Nanobody variants against a CdiI immunity protein

A helical tyrosine, touched by both CDR1 and CDR3 of the starting nanobody, marks the binding site on the target, a CdiI immunity protein domain-containing protein from Pseudomonadota. Nothing here has been assayed, and all structures and binding effects are model predictions.

Target sequence: MTSIERICRDLGLPCGDEFTQDWTYELPEEFRTEEYLNKYILTYSNDNYSESERDLLMQLILDVTNDCLSMGMDTNNEVIVKALDLLSNNHQKHFQLIEYWALDGEPLEDCFALTYKAREIKNKY

Starting nanobody: QLQLVESGGGLVQAGGSMRLSCAASRNVLYMIVGWHRQAPGKQRELVAKIYLDATKYADSVKGRFTISRDNTKNTVYLQMNSLKVEDTAVYYCAADMPRLGLEYWGQGTQVTVSS

Co-folded model of the target and the binder:
């Protein structure tokens, strides 16, 4: 059983094929809500997950955070602040993921809703 | 701008081996990175792709080709063994960011397999 399959089982999420579809990108809208984002943040703190599994959970957290921001959620919203604080507090473990979302060298209008915050975190450290 | 640069192509005899490299200007770990090829007069086809720790291969190369990644060098490799004349093509490296509708392609490297 892959790490993605384990996480999806533990969270009750549908799993896609890793390659035909990005497993976080194609997650149905019902699992991309503020309520589910809180659930993913709490799950990240579970001591039973390995570093590689926590990287997958952070991918999920950031993908849903980006969706919430794209739909107009304020960056001061409690769940957005919690997600970004979690990333910032673990920035060394997730540096490659931060680079992915930061898209250095691209104009912000061509980037993710999350990119501005990813760049802030990257530049702070 | 993500830049992809292929290298390692050239002339090889049938049955031989060759390794292609795709050097990326930044980390591509969270993108789907693939090798594609285009033979003269044919449509471009996927050869192999990699995402995180998962790999997938076209049936025509399965068991002969291996895709791998070195994240410390931002480089993706295609190891090609038991090469056939039919493997002759220009080989392209590509990385995909579908959420932004972006595809990045290298300029290609020629692989020629002689009998």
């Amino acid at each position: 059983m892959t790490s993605i399959e384990r996480i999806c089982r533990d969270l009750g999420l549908p799993c896609g094929d890793e390659f035909t579809q990005d497993w976080t990108y194609e997650l149905p809208e019902e699992f991309r809500t503020e309520e589910y984002l809180n659930k993913y943040i709490l799950t990240y703190s579970n001591d039973n997950y390995s570093e590689s599994e926590r990287d997958l959970l952070m991918q999920l957290i950031l993908d849903v955070t980006n969706d919430c921001l794209s739909m107009g959620m304020d960056t001061n919203n409690e769940v957005i602040v919690k997600a970004l604080d979690l990333l910032s507090n673990n920035h060394q473990k997730h540096f490659q993921l931060i680079e992915y979302w930061a898209l250095d060298g691209e104009p912000l209008e061509d980037c993710f809703a999350l990119t501005y915050k990813a760049r802030e975190i990257k530049n702070k450290y | 701008q993500l830049q992809l640069v292929e290298s390692g192509g050239g002339l090889v005899q049938a049955g031989g081996s060759m390794r292609l490299s795709c050097a990326a200007s930044r980390n591509v770990l969270y993108m789907i990175v693939g090798w594609h090829r285009q033979a003269p007069g044919k449509q471009r086809e996927l050869v192999a792709k990699i995402y995180l720790d998962a790999t997938k291969y076209a049936d025509s190369v399965k068991g002969r080709f291996t895709i791998s990644r070195d994240n410390t060098k931002n480089t993706v490799y295609l190891q090609m063994n038991s090469l056939k004349v039919e493997d002759t093509a220009v080989y392209y490296c590509a990385a995909d960011m579908p959420r932004l509708g972006l595809e990045y392609w290298g300029q290609g490297t020629q692989v020629t397999v002689s009998s």

Numbering is sequential along each chain and follows no antibody scheme. Each step mutates the template, the best nanobody so far, and is compared with it.

Step 1, Arg99Leu in CDR3, lowers predicted affinity. The arginine forms a salt bridge with target Asp63 and rests against Tyr25 and Phe112. Leucine cannot pair with an acid, but the variant has no reliable pose, so the cause is uncertain.

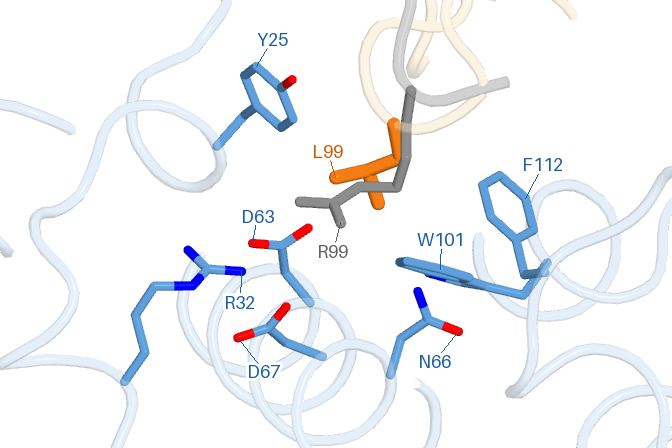
Arg99Leu, with the old side chain in gray, the new one in orange and target residues, including Tyr25, Asp63 and Phe112, in blue. Each close-up shows one of several predicted models, with close polar atoms joined by dashes; the text goes by what most predictions agree on, which may be fewer bonds.

In step 2, Arg26Phe/Tyr30Leu in CDR1 is predicted to destabilize the complex. Binder Arg26 hydrogen-bonds to the backbone of target Asp104, while binder Tyr30 hydrogen-bonds to target Asp55 and lies against Gln59, Gln96, Leu97 and Tyr100. Neither new side chain can form such bonds, although the variant cannot be placed with confidence and the two effects are inseparable.

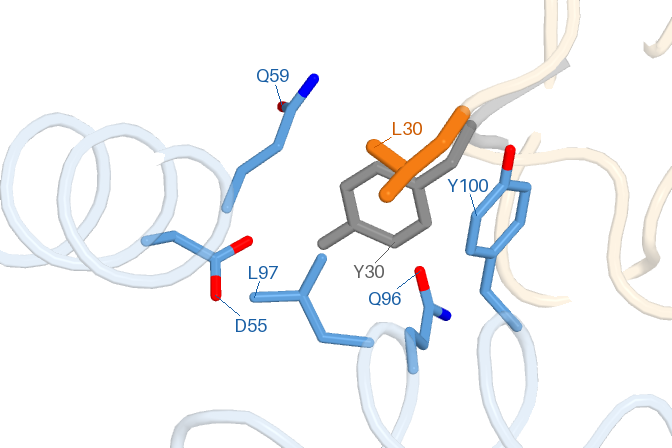
Tyr30Leu among target Asp55, Gln59, Gln96, Leu97 and Tyr100.

Step 3, Tyr30Lys/Leu100Ser, underperforms badly in silico. It removes the CDR1 ring along with the CDR3 leucine that covers target Cys111 and Phe112. No dependable pose emerges, so the loss of two nonpolar contact surfaces is only a plausible explanation.

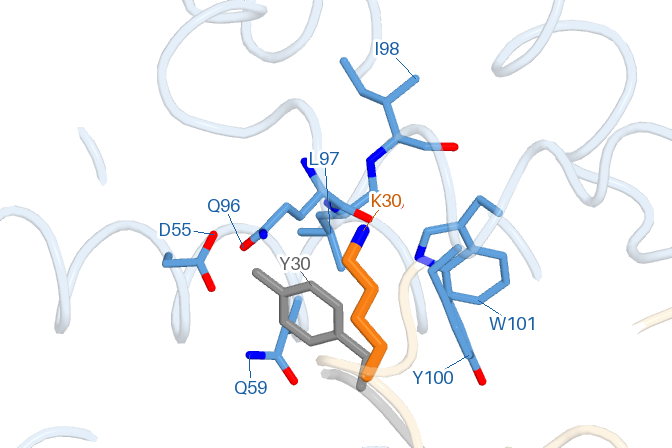
Tyr30Lys laid onto the template's pose, near target Asp55, Gln59, Leu97 and Tyr100.

Arg26Lys, in step 4, leaves predicted affinity about the same. Lysine keeps the hydrogen bond to the backbone of target Asp104, suggesting that either long, basic donor serves here. The template retains arginine.

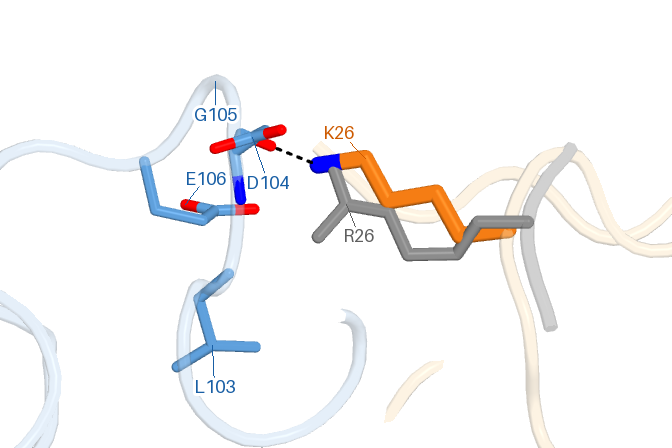
Arg26Lys beside target Leu103, Asp104, Gly105 and Glu106.

Step 5, Thr55Phe/Met97Trp, performs on a par with the template in silico and is not kept. Binder position 55, in CDR2, only grazes target Phe19 with either residue. In CDR3, methionine contacts target Tyr100, Leu103 and Phe112, whereas tryptophan gives up Phe112 and adds a hydrogen bond to Tyr100. Binder Pro98 also reaches target Asp22 as binder Met31 leaves target Tyr100, so gains and losses may cancel.

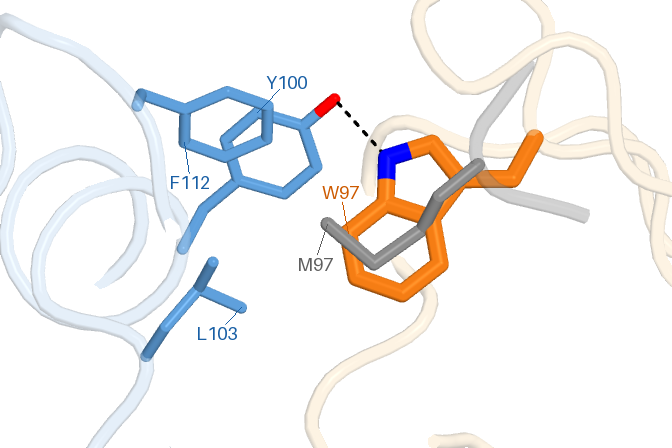
Met97Trp with target Tyr100, Leu103 and Phe112.

In step 6, Met97Ile is predicted to boost binding, and the variant becomes the template. Isoleucine touches the same three target residues as methionine, and its branched, less flexible side chain may fit this hydrophobic patch at a lower entropic cost. Elsewhere, binder Asn27 and Tyr104 gain hydrogen bonds to target Glu99 and Glu106, respectively, and binder Tyr51 meets target Asp22. Binder Gln1 loses its bond to target Glu106, and binder Leu29 eases off target Gln96.

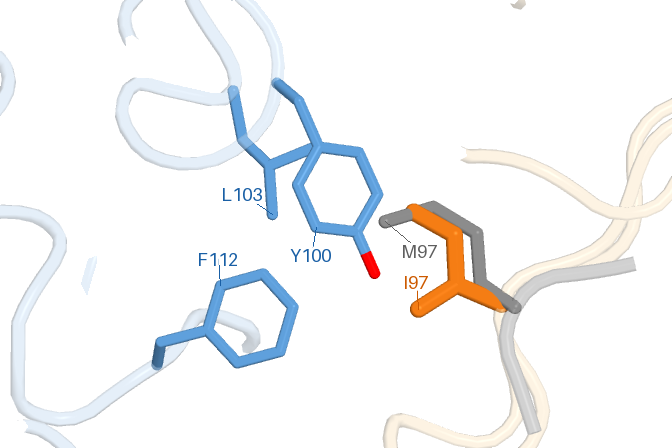
Met97Ile with target Tyr100, Leu103 and Phe112.

Step 7, Leu29Thr in CDR1, makes little difference to predicted binding and is set aside. Both side chains merely brush target Gln96, which probably explains why a smaller, polar residue is tolerated.

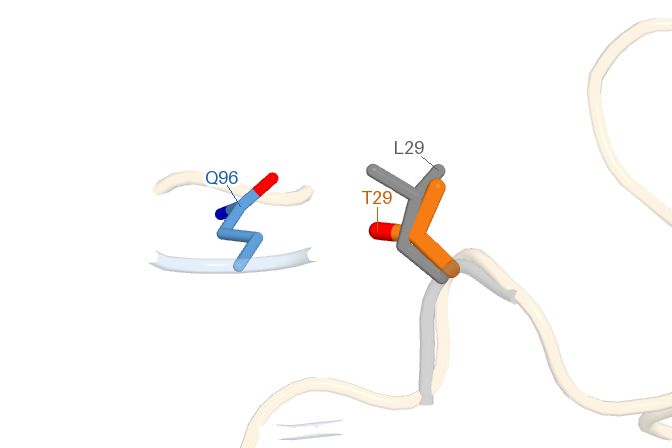
Leu29Thr beside target Gln96.

Tyr104Ser in CDR3, step 8, is predicted to diminish binding. The tyrosine hydrogen-bonds to target Glu106, while serine appears too short to hold any lasting contact. Binder Gln1 and Arg26 engage that glutamate instead, but binder Asn27, Ile97 and Arg99 lose contacts with target Glu99, Tyr100 and Asp22, respectively.

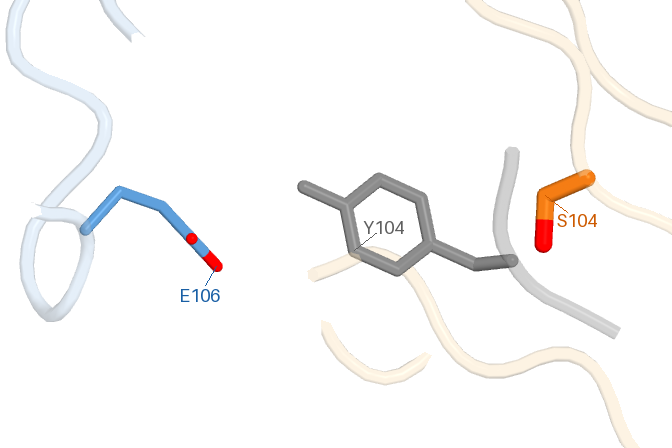
Tyr104Ser beside target Glu106.

With Ile97Trp in step 9, predicted affinity is lower. Tryptophan again hydrogen-bonds to target Tyr100 and misses Phe112, and binder Met31 again loses its contact with that tyrosine. The bulky indole seems to suit the patch less well than isoleucine, despite the added bond.

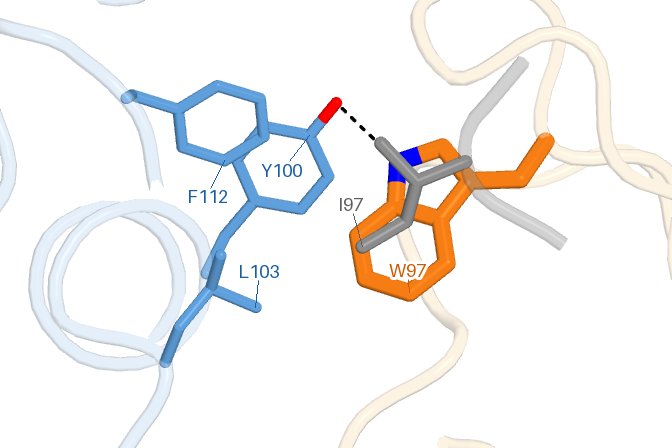
Ile97Trp with target Tyr100, Leu103 and Phe112.

Step 10, Leu100Phe, is predicted to destabilize the complex severely. Phenylalanine keeps the leucine's contacts with target Cys111 and Phe112 and adds Leu103. However, binder Ile97 loses target Phe112, and binder Arg99 loses its salt bridge to target Asp22. The larger ring may crowd its CDR3 neighbors, though the contacts do not fully explain so large a drop.

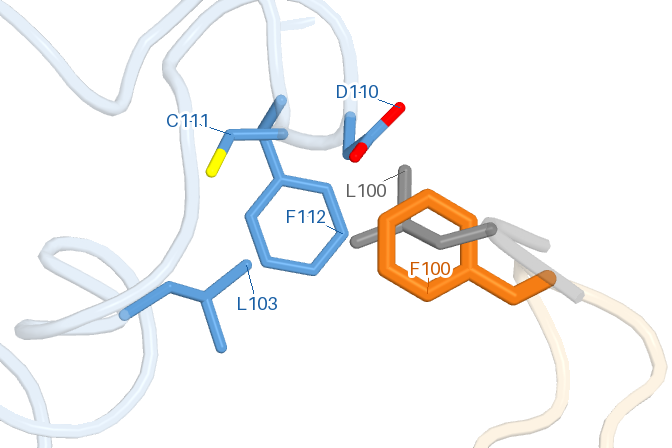
Leu100Phe among target Leu103, Asp110, Cys111 and Phe112.

In step 11, Arg26Tyr/Arg99Val roughly matches the template in silico and is not adopted. Binder Arg26 only skims the target in this template, whereas tyrosine lies against target Glu99, Leu103 and Asp104 and hydrogen-bonds to their backbone. Valine stays against target Tyr25 and Phe112 but forfeits the salt bridges to Asp22 and Asp63. A gain in CDR1 may offset a loss in CDR3, but neither mutation is tested alone.

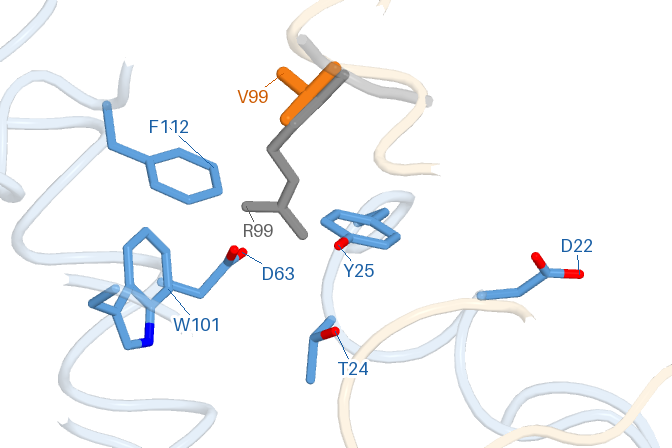
Arg99Val near target Asp22, Tyr25, Asp63 and Phe112.

Step 12, Ile32Pro/Leu102Lys, is predicted to stabilize the complex, and both mutations enter the template. Binder position 32, in CDR1, has only marginal contact with target Gln21 before and after. In CDR3, leucine hardly reaches target Glu106 and Asp110, while lysine forms a salt bridge with the first and rests on the second, hydrogen-bonding to its backbone. A positive charge beside this acidic loop is an attractive explanation, but proline may also contribute. Binder Arg26 regains its bond to target Asp104, and binder Tyr30 settles against target Asp55.

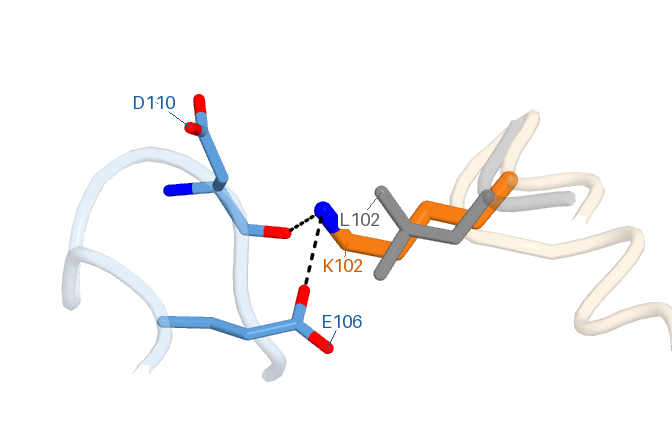
Leu102Lys with target Glu106 and Asp110.

Tyr51Arg/Arg99Gly, in step 13, underperforms in silico. In CDR2, the tyrosine lies on target Gln21 and Asp22, and its replacement forms a salt bridge with Asp22 and a hydrogen bond with Gln59. Glycine in CDR3 surrenders two salt bridges and nearly all packing against target Tyr25 and Phe112, and binder Ile97 loses target Tyr100. These losses may outweigh the new bonds, although either mutation could be responsible.

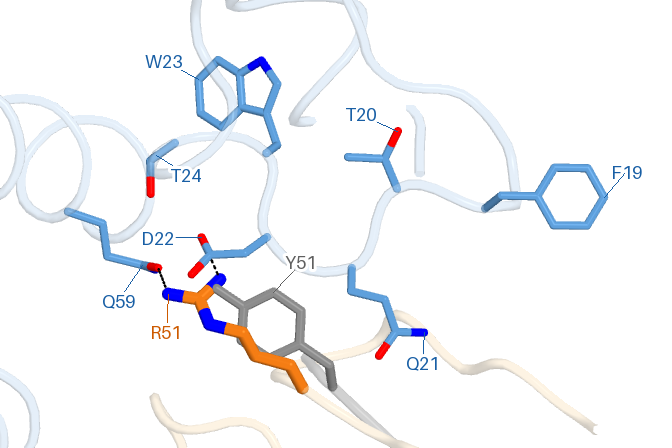
Tyr51Arg near target Gln21, Asp22, Trp23 and Gln59.

For Tyr30Asn/Tyr104Phe in step 14, predicted affinity is much lower. Asparagine retains only target Leu97 and Tyr100 from the ring's broad footprint, losing the bond to Asp55. Phenylalanine lacks the hydroxyl to bond with target Glu106 and makes no persistent contact. The result fits a role for both binder tyrosines without showing which matters more.

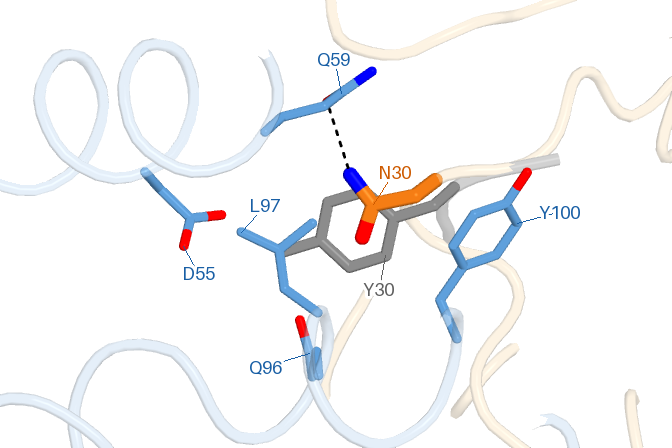
Tyr30Asn among target Asp55, Gln59, Gln96, Leu97 and Tyr100.

Step 15, Asn27Arg in CDR1, is predicted to diminish binding sharply. Asparagine hydrogen-bonds to target Glu99 and the backbone of Gln96. Arginine forms a salt bridge with Glu99 and lies along Phe95 and Gln96, but the backbone bond disappears. Binder Tyr30 and Ile97 also lose packing against target Asp55 and Tyr100, respectively, suggesting that the longer side chain disturbs the surrounding fit despite its complementary charge.

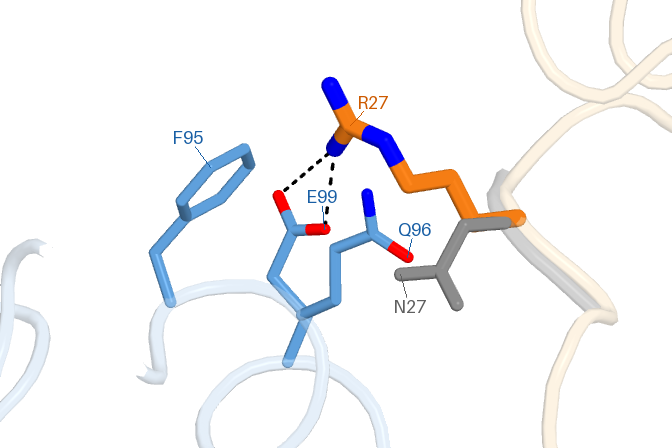
Asn27Arg with target Phe95, Gln96 and Glu99.

In step 16, Ala54Tyr in CDR2 outperforms the template in silico and is kept. Alanine has no stable contact, whereas tyrosine reaches target Ile4, Gly16 and Asp17 and hydrogen-bonds to the Gly16 backbone. Binder Tyr51 and Leu52 also gain contacts with target Trp23. The ring probably helps by extending the interface onto surface that a methyl group cannot reach.

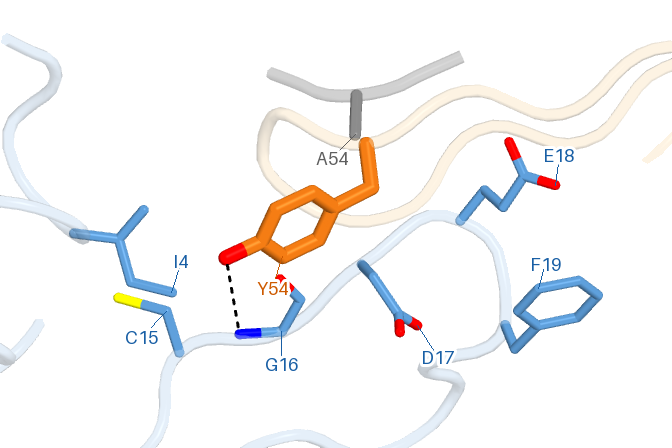
Ala54Tyr near target Ile4, Gly16, Asp17 and Phe19.

The best design overall carries Ile32Pro/Ala54Tyr/Met97Ile/Leu102Lys. Its predicted affinity is far higher than that of the starting nanobody, and its interface is modelled with confidence.

Its sequence is: QLQLVESGGGLVQAGGSMRLSCAASRNVLYMPVGWHRQAPGKQRELVAKIYLDYTKYADSVKGRFTISRDNTKNTVYLQMNSLKVEDTAVYYCAADIPRLGKEYWGQGTQVTVSS

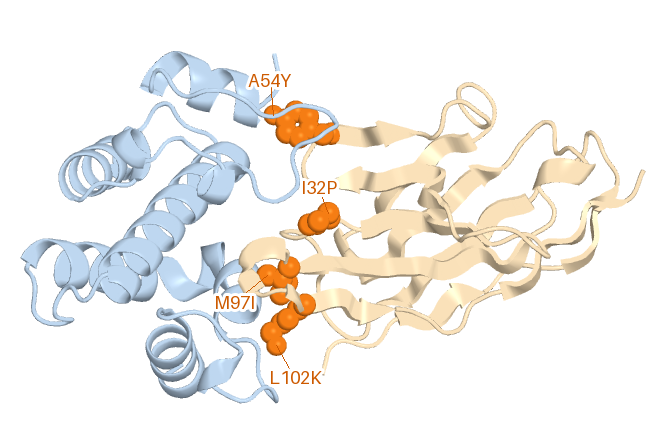
The whole final complex, with the target in pale blue, the binder in pale orange and side chains that differ from the start as orange spheres.

The predictions favor a binder that combines closely fitted hydrophobic residues with partners for the target's acids. Aliphatic Ile97 and Leu100 in CDR3 cover the patch formed by target Tyr100, Leu103, Cys111 and Phe112. In CDR1, aromatic Tyr30 and small, polar Asn27 bond to the target's helices. Binder Arg99 pairs with target Asp22 and Asp63, while binder Tyr104 and Lys102, the latter tested only alongside Pro32, engage target Glu106. A tyrosine at binder position 54 widens the footprint, and binder positions 26, 29 and 55 appear more permissive.

The predictions argue against aromatic bulk in place of binder Ile97 or Leu100, arginine at position 27 and serine at position 104. Every variant lacking binder Tyr30 also underperforms, although each carries a second mutation, and replacing binder Arg99 is tolerated only where new contacts appear at position 26.